# Fitting a nanobody to the helical face of DndE

A lone tryptophan sat on a loop beside a group of leucine-rich helices in the DNA sulfur modification protein DndE. That loop and those helices formed most of the site for a 123-residue nanobody. All structures and binding outcomes described here came from computation, not from measurement.

Target sequence: MKLQRLRVCEEVDLRLRTLKARTGLTPNLLCRLGFCLSLNDPTPPDPDQYPEDSQREINRYTLTGPWDSLFVALLKERCYQDGFGEDELDSHFRAHVNRGVLILYKQVRELEDLARLV

Starting nanobody: EVQLLESGGGEVQPGGSLRLSCAASGFTISGYIMSWYRQAPGKQREWVSTITNDGSLLYAESVKGRFTISRDNAKNTLYLQMSSLRAEDTAVYYCAKTLSVDINNPERLFLYWGQGTLVTVKP

Predicted starting complex, target first:
């Protein structure tokens, strides 16, 4: 995976601002949680639904924190199961981040709601 | 409350084997991504192995073919079978639950850690 930074779509940028207001968590932590929730969804995300059309750019290593190797391994396994090649890892990383934030937005109204997702 | 208790560490000769256990309470391990990490003295904690909630097994390149992750859902226990041990495998090994929430300690928001068990591979 060669991606160093990603830009989220406009809807996801809006939802990140709302989730921050609801929870007090930073966009990096919200994206981290969202990525993991998206991996639990059995339907593959479609990268074409999440254009890089917002002003919000997120650094990969700030998003993954000290767990980048785990995130890469989880993404590789998910893409393999979904029938996608290694040349599609970057687009699917972005897709899982965007979809994951939307999943989080639908289920979280306040910080305490996170305990129910896990 | 979530608790993870690692055991099974100890001293072993190169080429030897150990089985680590992680007894979990406060949640059902089959519903979560469960991992092993390790930390050698003076180094950063590194990912070793993961079992996903659907049963997929993932390994770091440095341990592929030598380590096996598994779980026993009836005992709510995660295992790491280590074989062909080398000096570079010397570390404290940690069991981890992915997607843990601790709002008072947000650096733990993604992973909840056990206390660790020491594995020493002697020269």
């Amino acid at each position: 995976m060669k991606l160093q930074r990603l830009r989220v779509c406009e809807e996801v940028d809006l939802r990140l601002r709302t989730l921050k207001a609801r929870t007090g968590l930073t966009p990096n932590l919200l994206c981290r949680l969202g990525f993991c929730l998206s991996l639990n969804d059995p339907t593959p995300p479609d990268p074409d639904q999440y254009p890089e059309d917002s002003q919000r750019e997120i650094n990969r290593y700030t998003l993954t924190g000290p767990w980048d190797s785990l995130f890469v391994a989880l993404l590789k396994e998910r893409c393999y199961q979904d029938g996608f090649g290694e040349d599609e890892l970057d687009s699917h990383f972005r897709a899982h981040v965007n979809r994951g934030v939307l999943i989080l937005y639908k289920q979280v109204r306040e910080l305490e709601d996170l305990a129910r997702l896990v | 409350e979530v608790q993870l208790l690692e055991s099974g560490g100890g001293e072993v000769q190169p080429g030897g084997s150990l089985r680590l256990s992680c007894a979990a309470s406060g949640f059902t391990i089959s519903g979560y991504i469960m991992s092993w990490y390790r930390q050698a003295p003076g180094k950063q904690r590194e990912w070793v192995s993961t079992i996903t909630n659907d049963g997929s097994l993932l390994y770091a390149e440095s341990v592929k073919g030598r380590f096996t992750i598994s779980r026993d859902n009836a005992k709510n226990t995660l295992y790491l079978q280590m074989s062909s041990l080398r000096a570079e495998d010397t570390a404290v090994y940690y069991c981890a639950k992915t997607l843990s929430v601790d709002i008072n300690n947000p650096e733990r928001l993604f992973l909840y850690w056990g206390q660790g068990t020491l594995v020493t591979v002697k020269p």

Numbering ran sequentially along each chain and followed no antibody scheme. Each candidate was made from, and compared with, the best design so far, called the parent.

## D54N+S56A+T98L+V101L

The first candidate changed two loops. In CDR2, Asp54 had grazed target Gln81, and Ser56 had hydrogen-bonded to target Glu77 and Gln81. In CDR3, Thr98 had lacked a steady partner, while Val101 had rested on target Leu114, Ala115 and Val118.

Predicted affinity rose, and all four mutations were carried forward. Asn54 now hydrogen-bonded to target Gln81, while Ala56 simply lay against Glu77. Leu98 just reached target Cys36, Leu70 and Leu74, and Leu101 stayed on Val118. Binder Ile103 gained target Leu114, although binder Tyr32 lost a hydrogen bond to the Val118 backbone. Removing a negative charge near Glu77 and adding nonpolar surface to CDR3 could both have helped.

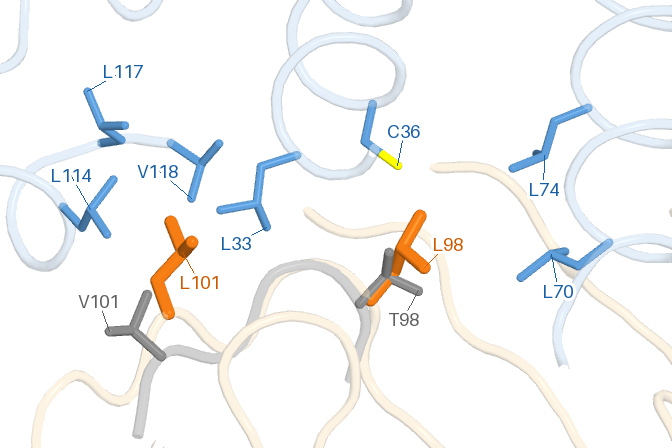
V101L and T98L near target Cys36, Leu70, Leu74 and Val118, with old side chains in gray, new ones in orange and target residues in blue. Only one of the repeated predictions is pictured each time, with dashes for its possible hydrogen bonds; the discussion ignores those that don't recur across predictions.

## I29L+L58I

Ile29 in CDR1 had made no lasting contact with DndE, whereas Leu58 in CDR2 had lain across target Ala73, Leu74 and Glu77.

With the isomers exchanged, the nanobody was predicted to bind more tightly and became the parent. Binder Leu29 stayed off the interface, and Ile58 met the same three residues, so the contacts did not explain the gain. Beta-branched isoleucine may have suited the local backbone, or CDR1 may have settled better.

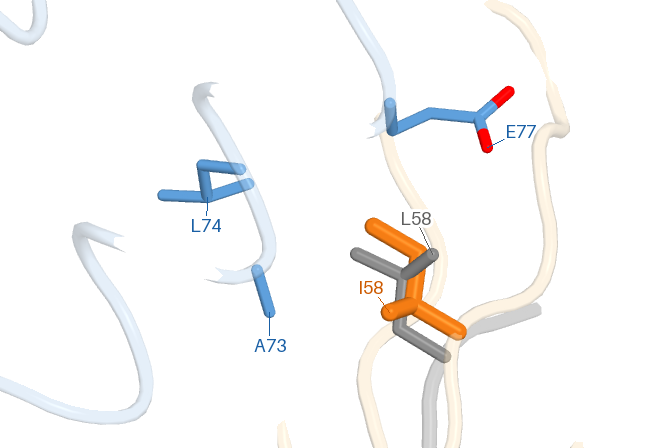
L58I beside target Ala73, Leu74 and Glu77.

## T50S+L99Y+I103K+L109I

Thr50 in CDR2 had leaned on target Leu70. In CDR3, Leu99 had covered target Leu33, Cys36, Leu37 and Val118, Ile103 had met target Leu111, Glu112 and Leu114, and Leu109 had touched target Leu25.

Predicted affinity fell sharply. Ser50 only brushed Leu70, and Lys103 lost both leucines, keeping a faint contact with Glu112. Tyr99 gained a hydrogen bond to the Val118 backbone, and Ile109 moved to target Leu33. The lost nonpolar packing probably outweighed the new bond, though no single mutation could be blamed.

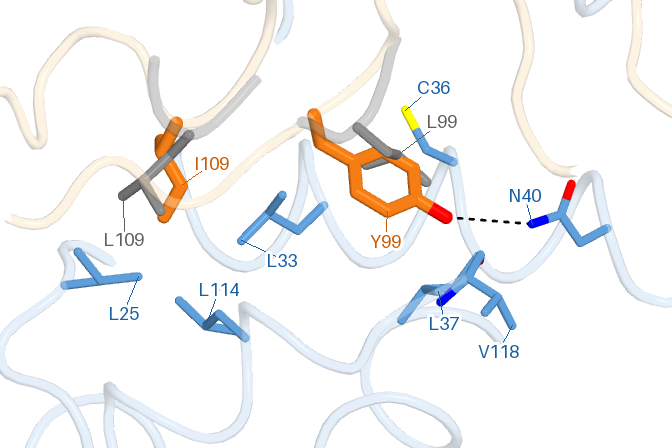
L99Y and L109I among target Leu25, Leu33, Cys36, Leu37 and Val118.

## I33Y+L109I

In the parent, Ile33 of CDR1 sat against target Leu74, and Leu109 of CDR3 against target Leu25.

This candidate was predicted to bind much more weakly. Tyr33 kept Leu74 and Ile109 again reached target Leu33, but binder Thr50 came off target Leu70, and binder Leu101 and Ile103 each lost a leucine partner. The tyrosine ring may have crowded its neighbors, although this pair alone could not separate the two mutations.

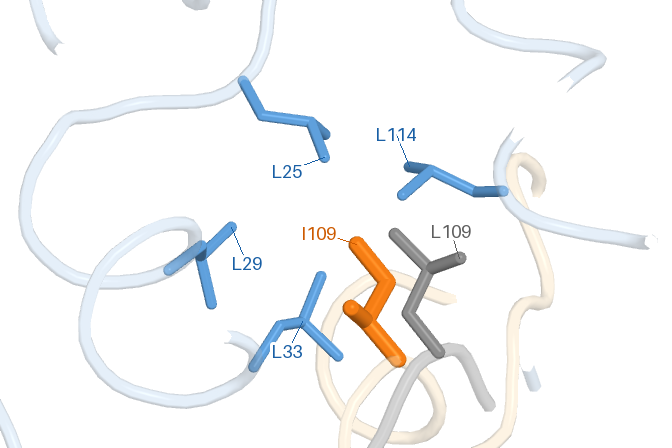
L109I with target Leu25, Leu29, Leu33 and Leu114.

## I33Y+N104S

Tyrosine again replaced the binder isoleucine facing target Leu74, this time alongside a change at Asn104, a CDR3 residue with no steady target contact.

Predicted affinity fell, and the parent was kept. Tyr33 still touched Leu74, and Ser104 found no partner. Once more binder Thr50 lost target Leu70 and binder Leu101 lost target Leu33, a repetition that pointed toward the shared tyrosine.

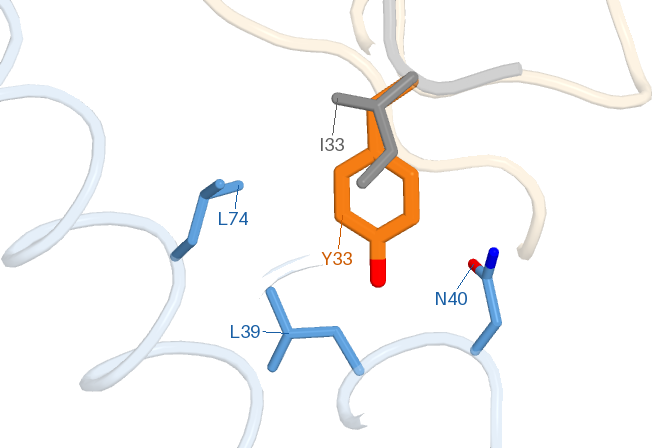
I33Y near target Leu39, Asn40 and Leu74.

## L109V+F110N

These mutations were adjacent in CDR3. Leu109 had contacted target Leu25, and Phe110 had nestled among target Arg32, Cys36, Trp67 and Phe71.

The result was a large fall in predicted affinity. Val109 touched target Leu33, while Asn110 retained Arg32 and Trp67 but no longer reached Cys36 or Phe71. A small polar amide was probably a poor substitute for a phenyl ring in this partly aromatic pocket, and the shorter valine may have added to the cost.

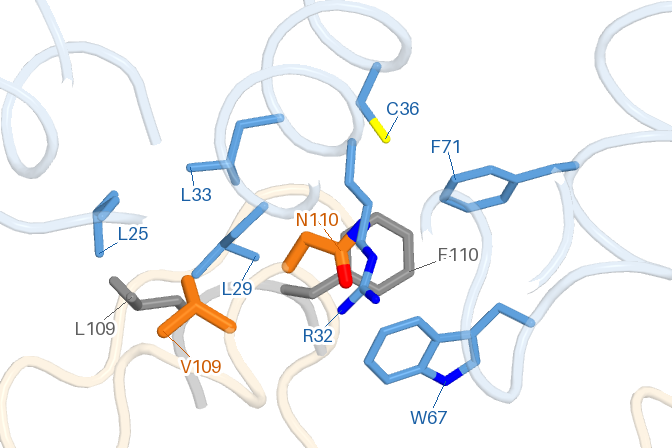
F110N and L109V with target Arg32, Leu33, Cys36, Trp67 and Phe71.

## I58V+L109Y

Binder Ile58, which spanned target Ala73, Leu74 and Glu77, was shortened by one carbon. Binder Leu109, next to target Leu25, became aromatic.

The nanobody was predicted to bind far more weakly than its parent. Tyr109 actually reached more of the target, touching Leu25, Leu29 and Leu33. However, Val58 let go of target Leu74, and binder Trp47, Leu99 and Leu101 each lost a contact. A gap at position 58, excess bulk at 109, or both could have unsettled the fit.

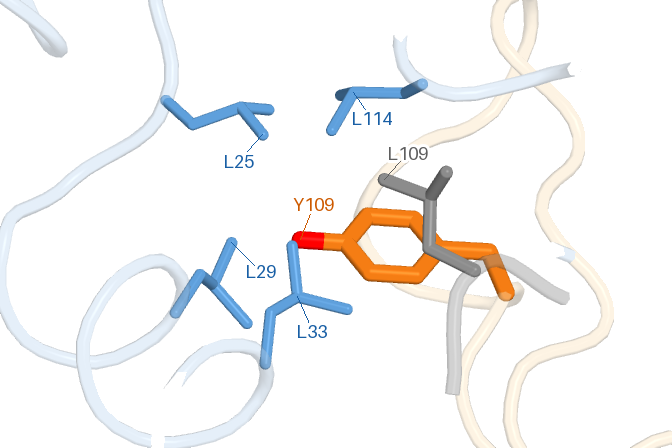
L109Y beside target Leu25, Leu29, Leu33 and Leu114.

## S35A+I58F

Ser35 in CDR1 had only skimmed target Leu70, while Ile58 in CDR2 had rested on the target helix at Ala73, Leu74 and Glu77.

Predicted affinity fell steeply. Ala35 had no steady contact, and Phe58 kept Leu74 and Glu77 but missed Ala73. Binder Ile33 also parted from target Leu74, and framework Trp47 from target Ser69. The ring may have propped this face of the nanobody away from the helix, though the lost serine hydroxyl could also have mattered.

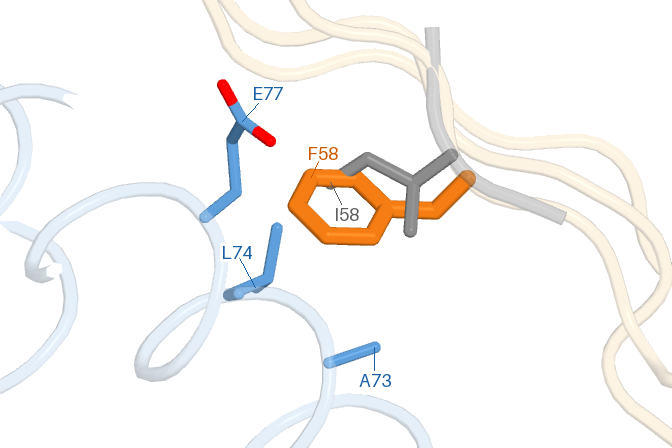
I58F with target Ala73, Leu74 and Glu77.

## N104S+L109I

Two CDR3 mutations seen earlier were now combined. Asn104 had been without a target partner, and Leu109 had lain against target Leu25.

Together they were predicted to bind more tightly, and this candidate became the parent. Ser104 remained free, while Ile109 settled on target Leu29 and Leu33. Binder Leu99 and Leu101 gave up target Leu37 and Leu33, respectively. Isoleucine may have fitted the helix better, or serine may have eased the loop's conformation. Both mutations had fared poorly beside I33Y, which strengthened the case against that tyrosine.

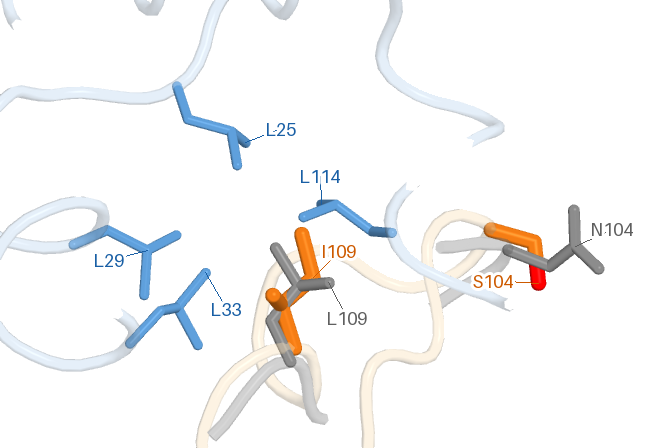
L109I and N104S, shown with target Leu25, Leu29, Leu33 and Leu114.

## N54G+I58L+L99I+L111R

In CDR2 of the new parent, Asn54 hydrogen-bonded to target Gln81, and Ile58 covered target Ala73, Leu74 and Glu77. In CDR3, Leu99 met target Leu33 and Cys36, and the binder's Leu111 lay on target Trp67.

Predicted affinity fell a long way. Gly54 lost the hydrogen bond, Leu58 lost Ala73 and Ile99 kept only Cys36, although Arg111 still lay against Trp67. Several small losses probably added up, perhaps compounded by a new charge on a largely nonpolar surface.

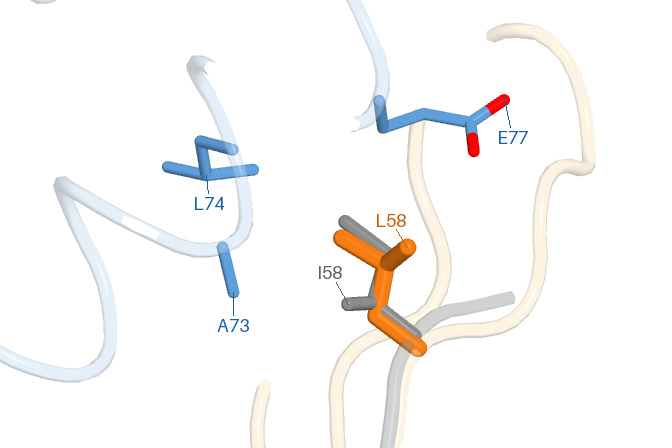
I58L next to target Ala73, Leu74 and Glu77.

## I33Y+N105G

This candidate altered binder Ile33, on target Leu74, together with Asn105, a CDR3 residue that had held no steady contact.

It was predicted to bind much more weakly. Tyr33 stayed on Leu74 and Gly105 found no partner, but target Leu70 lost both binder Thr50 and Leu98, and binder Ile109 slipped off target Leu29. Crowding by the tyrosine again seemed likely, and glycine may also have loosened CDR3.

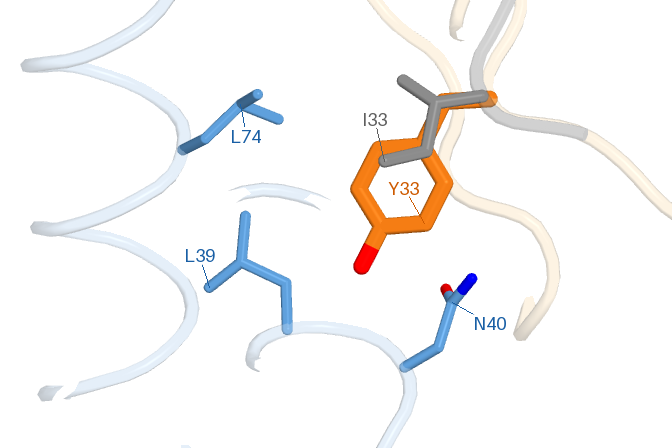
I33Y with target Leu39, Asn40 and Leu74.

## I33Y+L111K

Here the same CDR1 mutation opposite target Leu74 was paired with lysine in place of binder Leu111, which had rested on target Trp67.

Again predicted affinity fell heavily. Tyr33 held Leu74 while binder Thr50 lost target Leu70, as in every candidate with this tyrosine. Lys111 made no steady contact, so uncovering part of Trp67 plausibly added a second penalty.

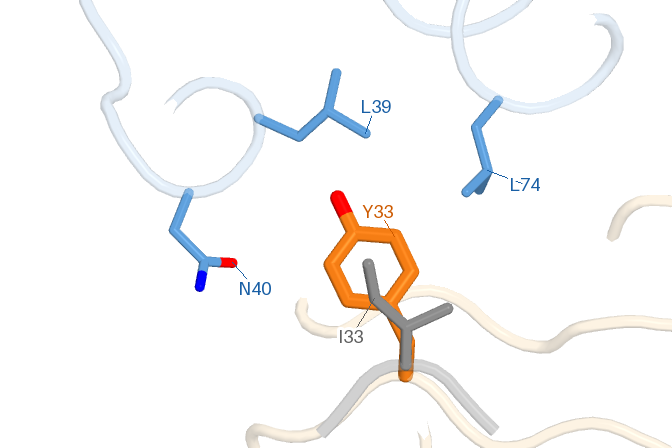
The I33Y site, with target Leu74, Leu39 and Asn40 drawn.

## I33M+T50K+I58R+I109V

All three CDRs changed at once. Binder Ile33 had touched target Leu74, Thr50 had touched target Leu70, and Ile58 had spanned target Ala73, Leu74 and Glu77. Binder Ile109 had met target Leu29 and Leu33.

Predicted affinity fell far below the parent's. The complex could not be modelled reliably, so there were no new contacts to interpret. Two long, positively charged side chains facing a mostly nonpolar helix were one possible cause.

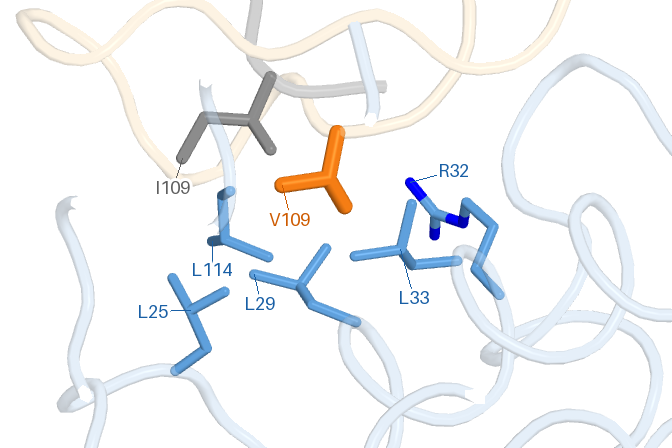
I109V with target Leu25, Leu29, Arg32, Leu33 and Leu114.

## F110K+L111H

Both of these CDR3 residues had contacted target Trp67, and Phe110 had also reached target Arg32, Leu33, Cys36 and Phe71.

The candidate was predicted to bind far more weakly. His111 stayed against Trp67 and even hydrogen-bonded to it, but Lys110 kept only a glancing contact with that tryptophan. Emptying the phenylalanine's pocket was the likeliest cause, and a lysine would also have been unwelcome near the positive charge of target Arg32.

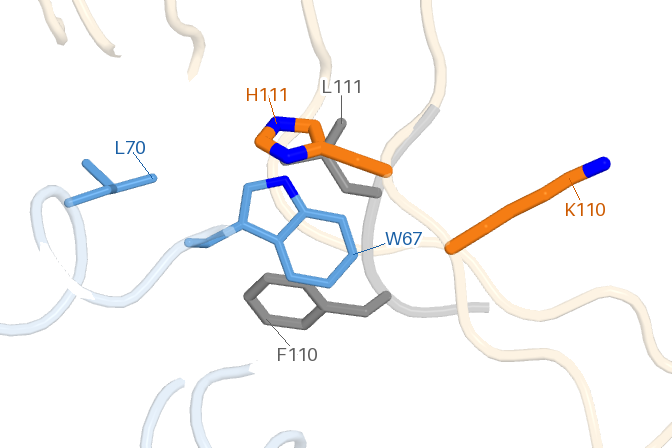
F110K and L111H near target Trp67 and Leu70, with the parent laid onto the new pose.

## T50S+L99R

Thr50 in CDR2 had pressed against target Leu70, and Leu99 in CDR3 against target Leu33 and Cys36.

A steep fall in predicted affinity followed. Ser50 scarcely reached Leu70, and Arg99 lay along target Cys36 and Leu37, away from Leu33. Binder Tyr32 regained its hydrogen bond to the backbone of target Val118. That apparently could not offset the loss of threonine's methyl group and the placement of a charge among nonpolar side chains.

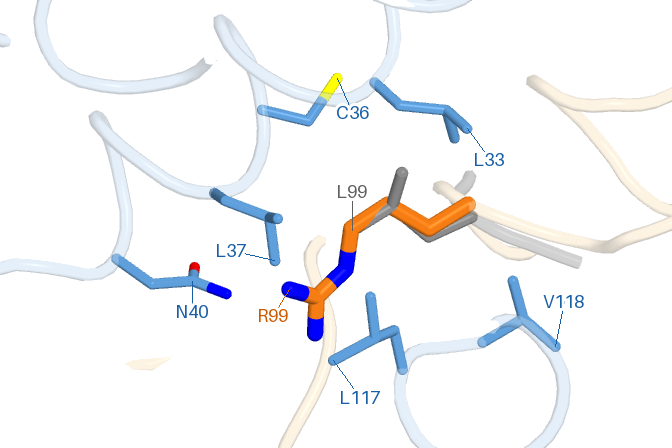
L99R among target Leu33, Cys36, Leu37 and Val118.

## I58Y+L101R

Binder Ile58 had sat on target Ala73, Leu74 and Glu77, while Leu101 in CDR3 had touched target Leu114 in this parent.

With both replaced, the nanobody was predicted to bind much more weakly, and its pose shifted. Tyr58 met target Leu74, Glu77 and Arg78, and Arg101 hydrogen-bonded to the backbone of target Ala115. Framework Tyr37 traded target Trp67 for Leu70, and binder Ile33 traded target Leu74 for Cys36. The larger side chains seemed to fit only by displacing the rest of the interface.

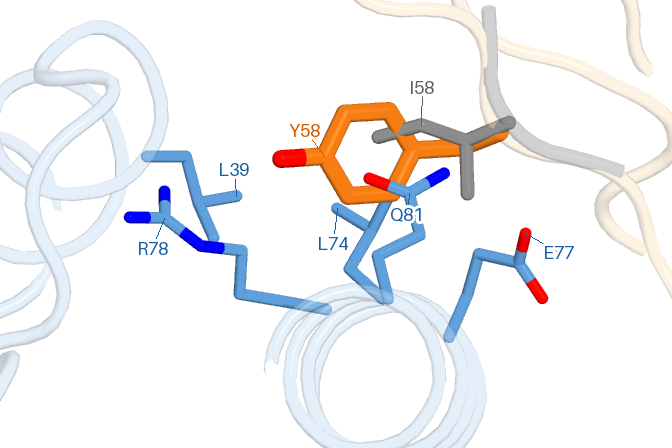
I58Y near target Leu74, Glu77 and Arg78, with the parent superimposed on the new pose.

## The final design

The best design was the candidate that added N104S+L109I. In all it carried I29L+D54N+S56A+L58I+T98L+V101L+N104S+L109I. It was predicted to bind far more tightly than the starting nanobody, and its interface was modelled with confidence.

Final sequence: EVQLLESGGGEVQPGGSLRLSCAASGFTLSGYIMSWYRQAPGKQREWVSTITNNGALIYAESVKGRFTISRDNAKNTLYLQMSSLRAEDTAVYYCAKLLSLDISNPERIFLYWGQGTLVTVKP

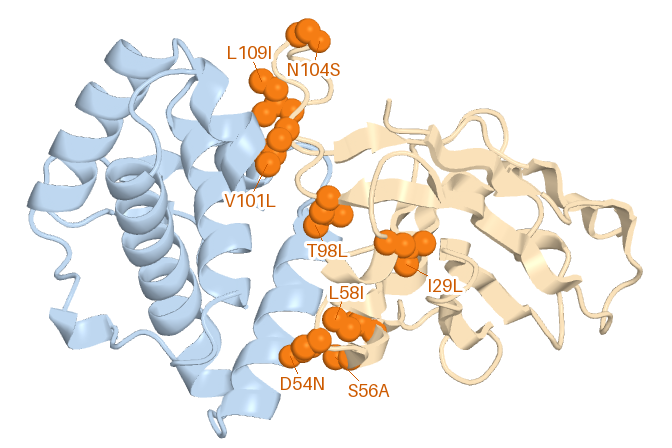
The whole final complex, with DndE in pale blue, the nanobody in pale orange and the side chains that differ from the start as orange spheres.

## What DndE wanted from a binder

The predictions favored a closely fitted nonpolar surface, although mutations always came in groups, so each positional preference remained an inference. In CDR3, they favored a phenyl ring at 110, set among target Arg32, Leu33, Cys36, Trp67 and Phe71, with binder Leu111 and framework Tyr37 also covering Trp67. Aliphatic side chains filled out the loop: Leu98 on target Leu70, Leu99 on target Leu33 and Cys36, Leu101 and Ile103 around target Leu114, and Ile109 on target Leu29 and Leu33.

Along the target helix from Ser69 to Gln81, they favored compact residues around framework Trp47: isoleucine at 33 and 58, threonine at 50 and alanine at 56. Neutral amides supplied the hydrogen bonds, from binder Asn53 to target Asn40 and from binder Asn54 to target Gln81.

The predictions went against candidates with aromatic rings at binder positions 33, 58, 99 or 109, shortened side chains at 50 or 58, or a polar replacement for Phe110. Every candidate that put lysine or arginine at a packing position lost predicted affinity, and an added hydrogen bond did not rescue those whose nonpolar fit had been disrupted.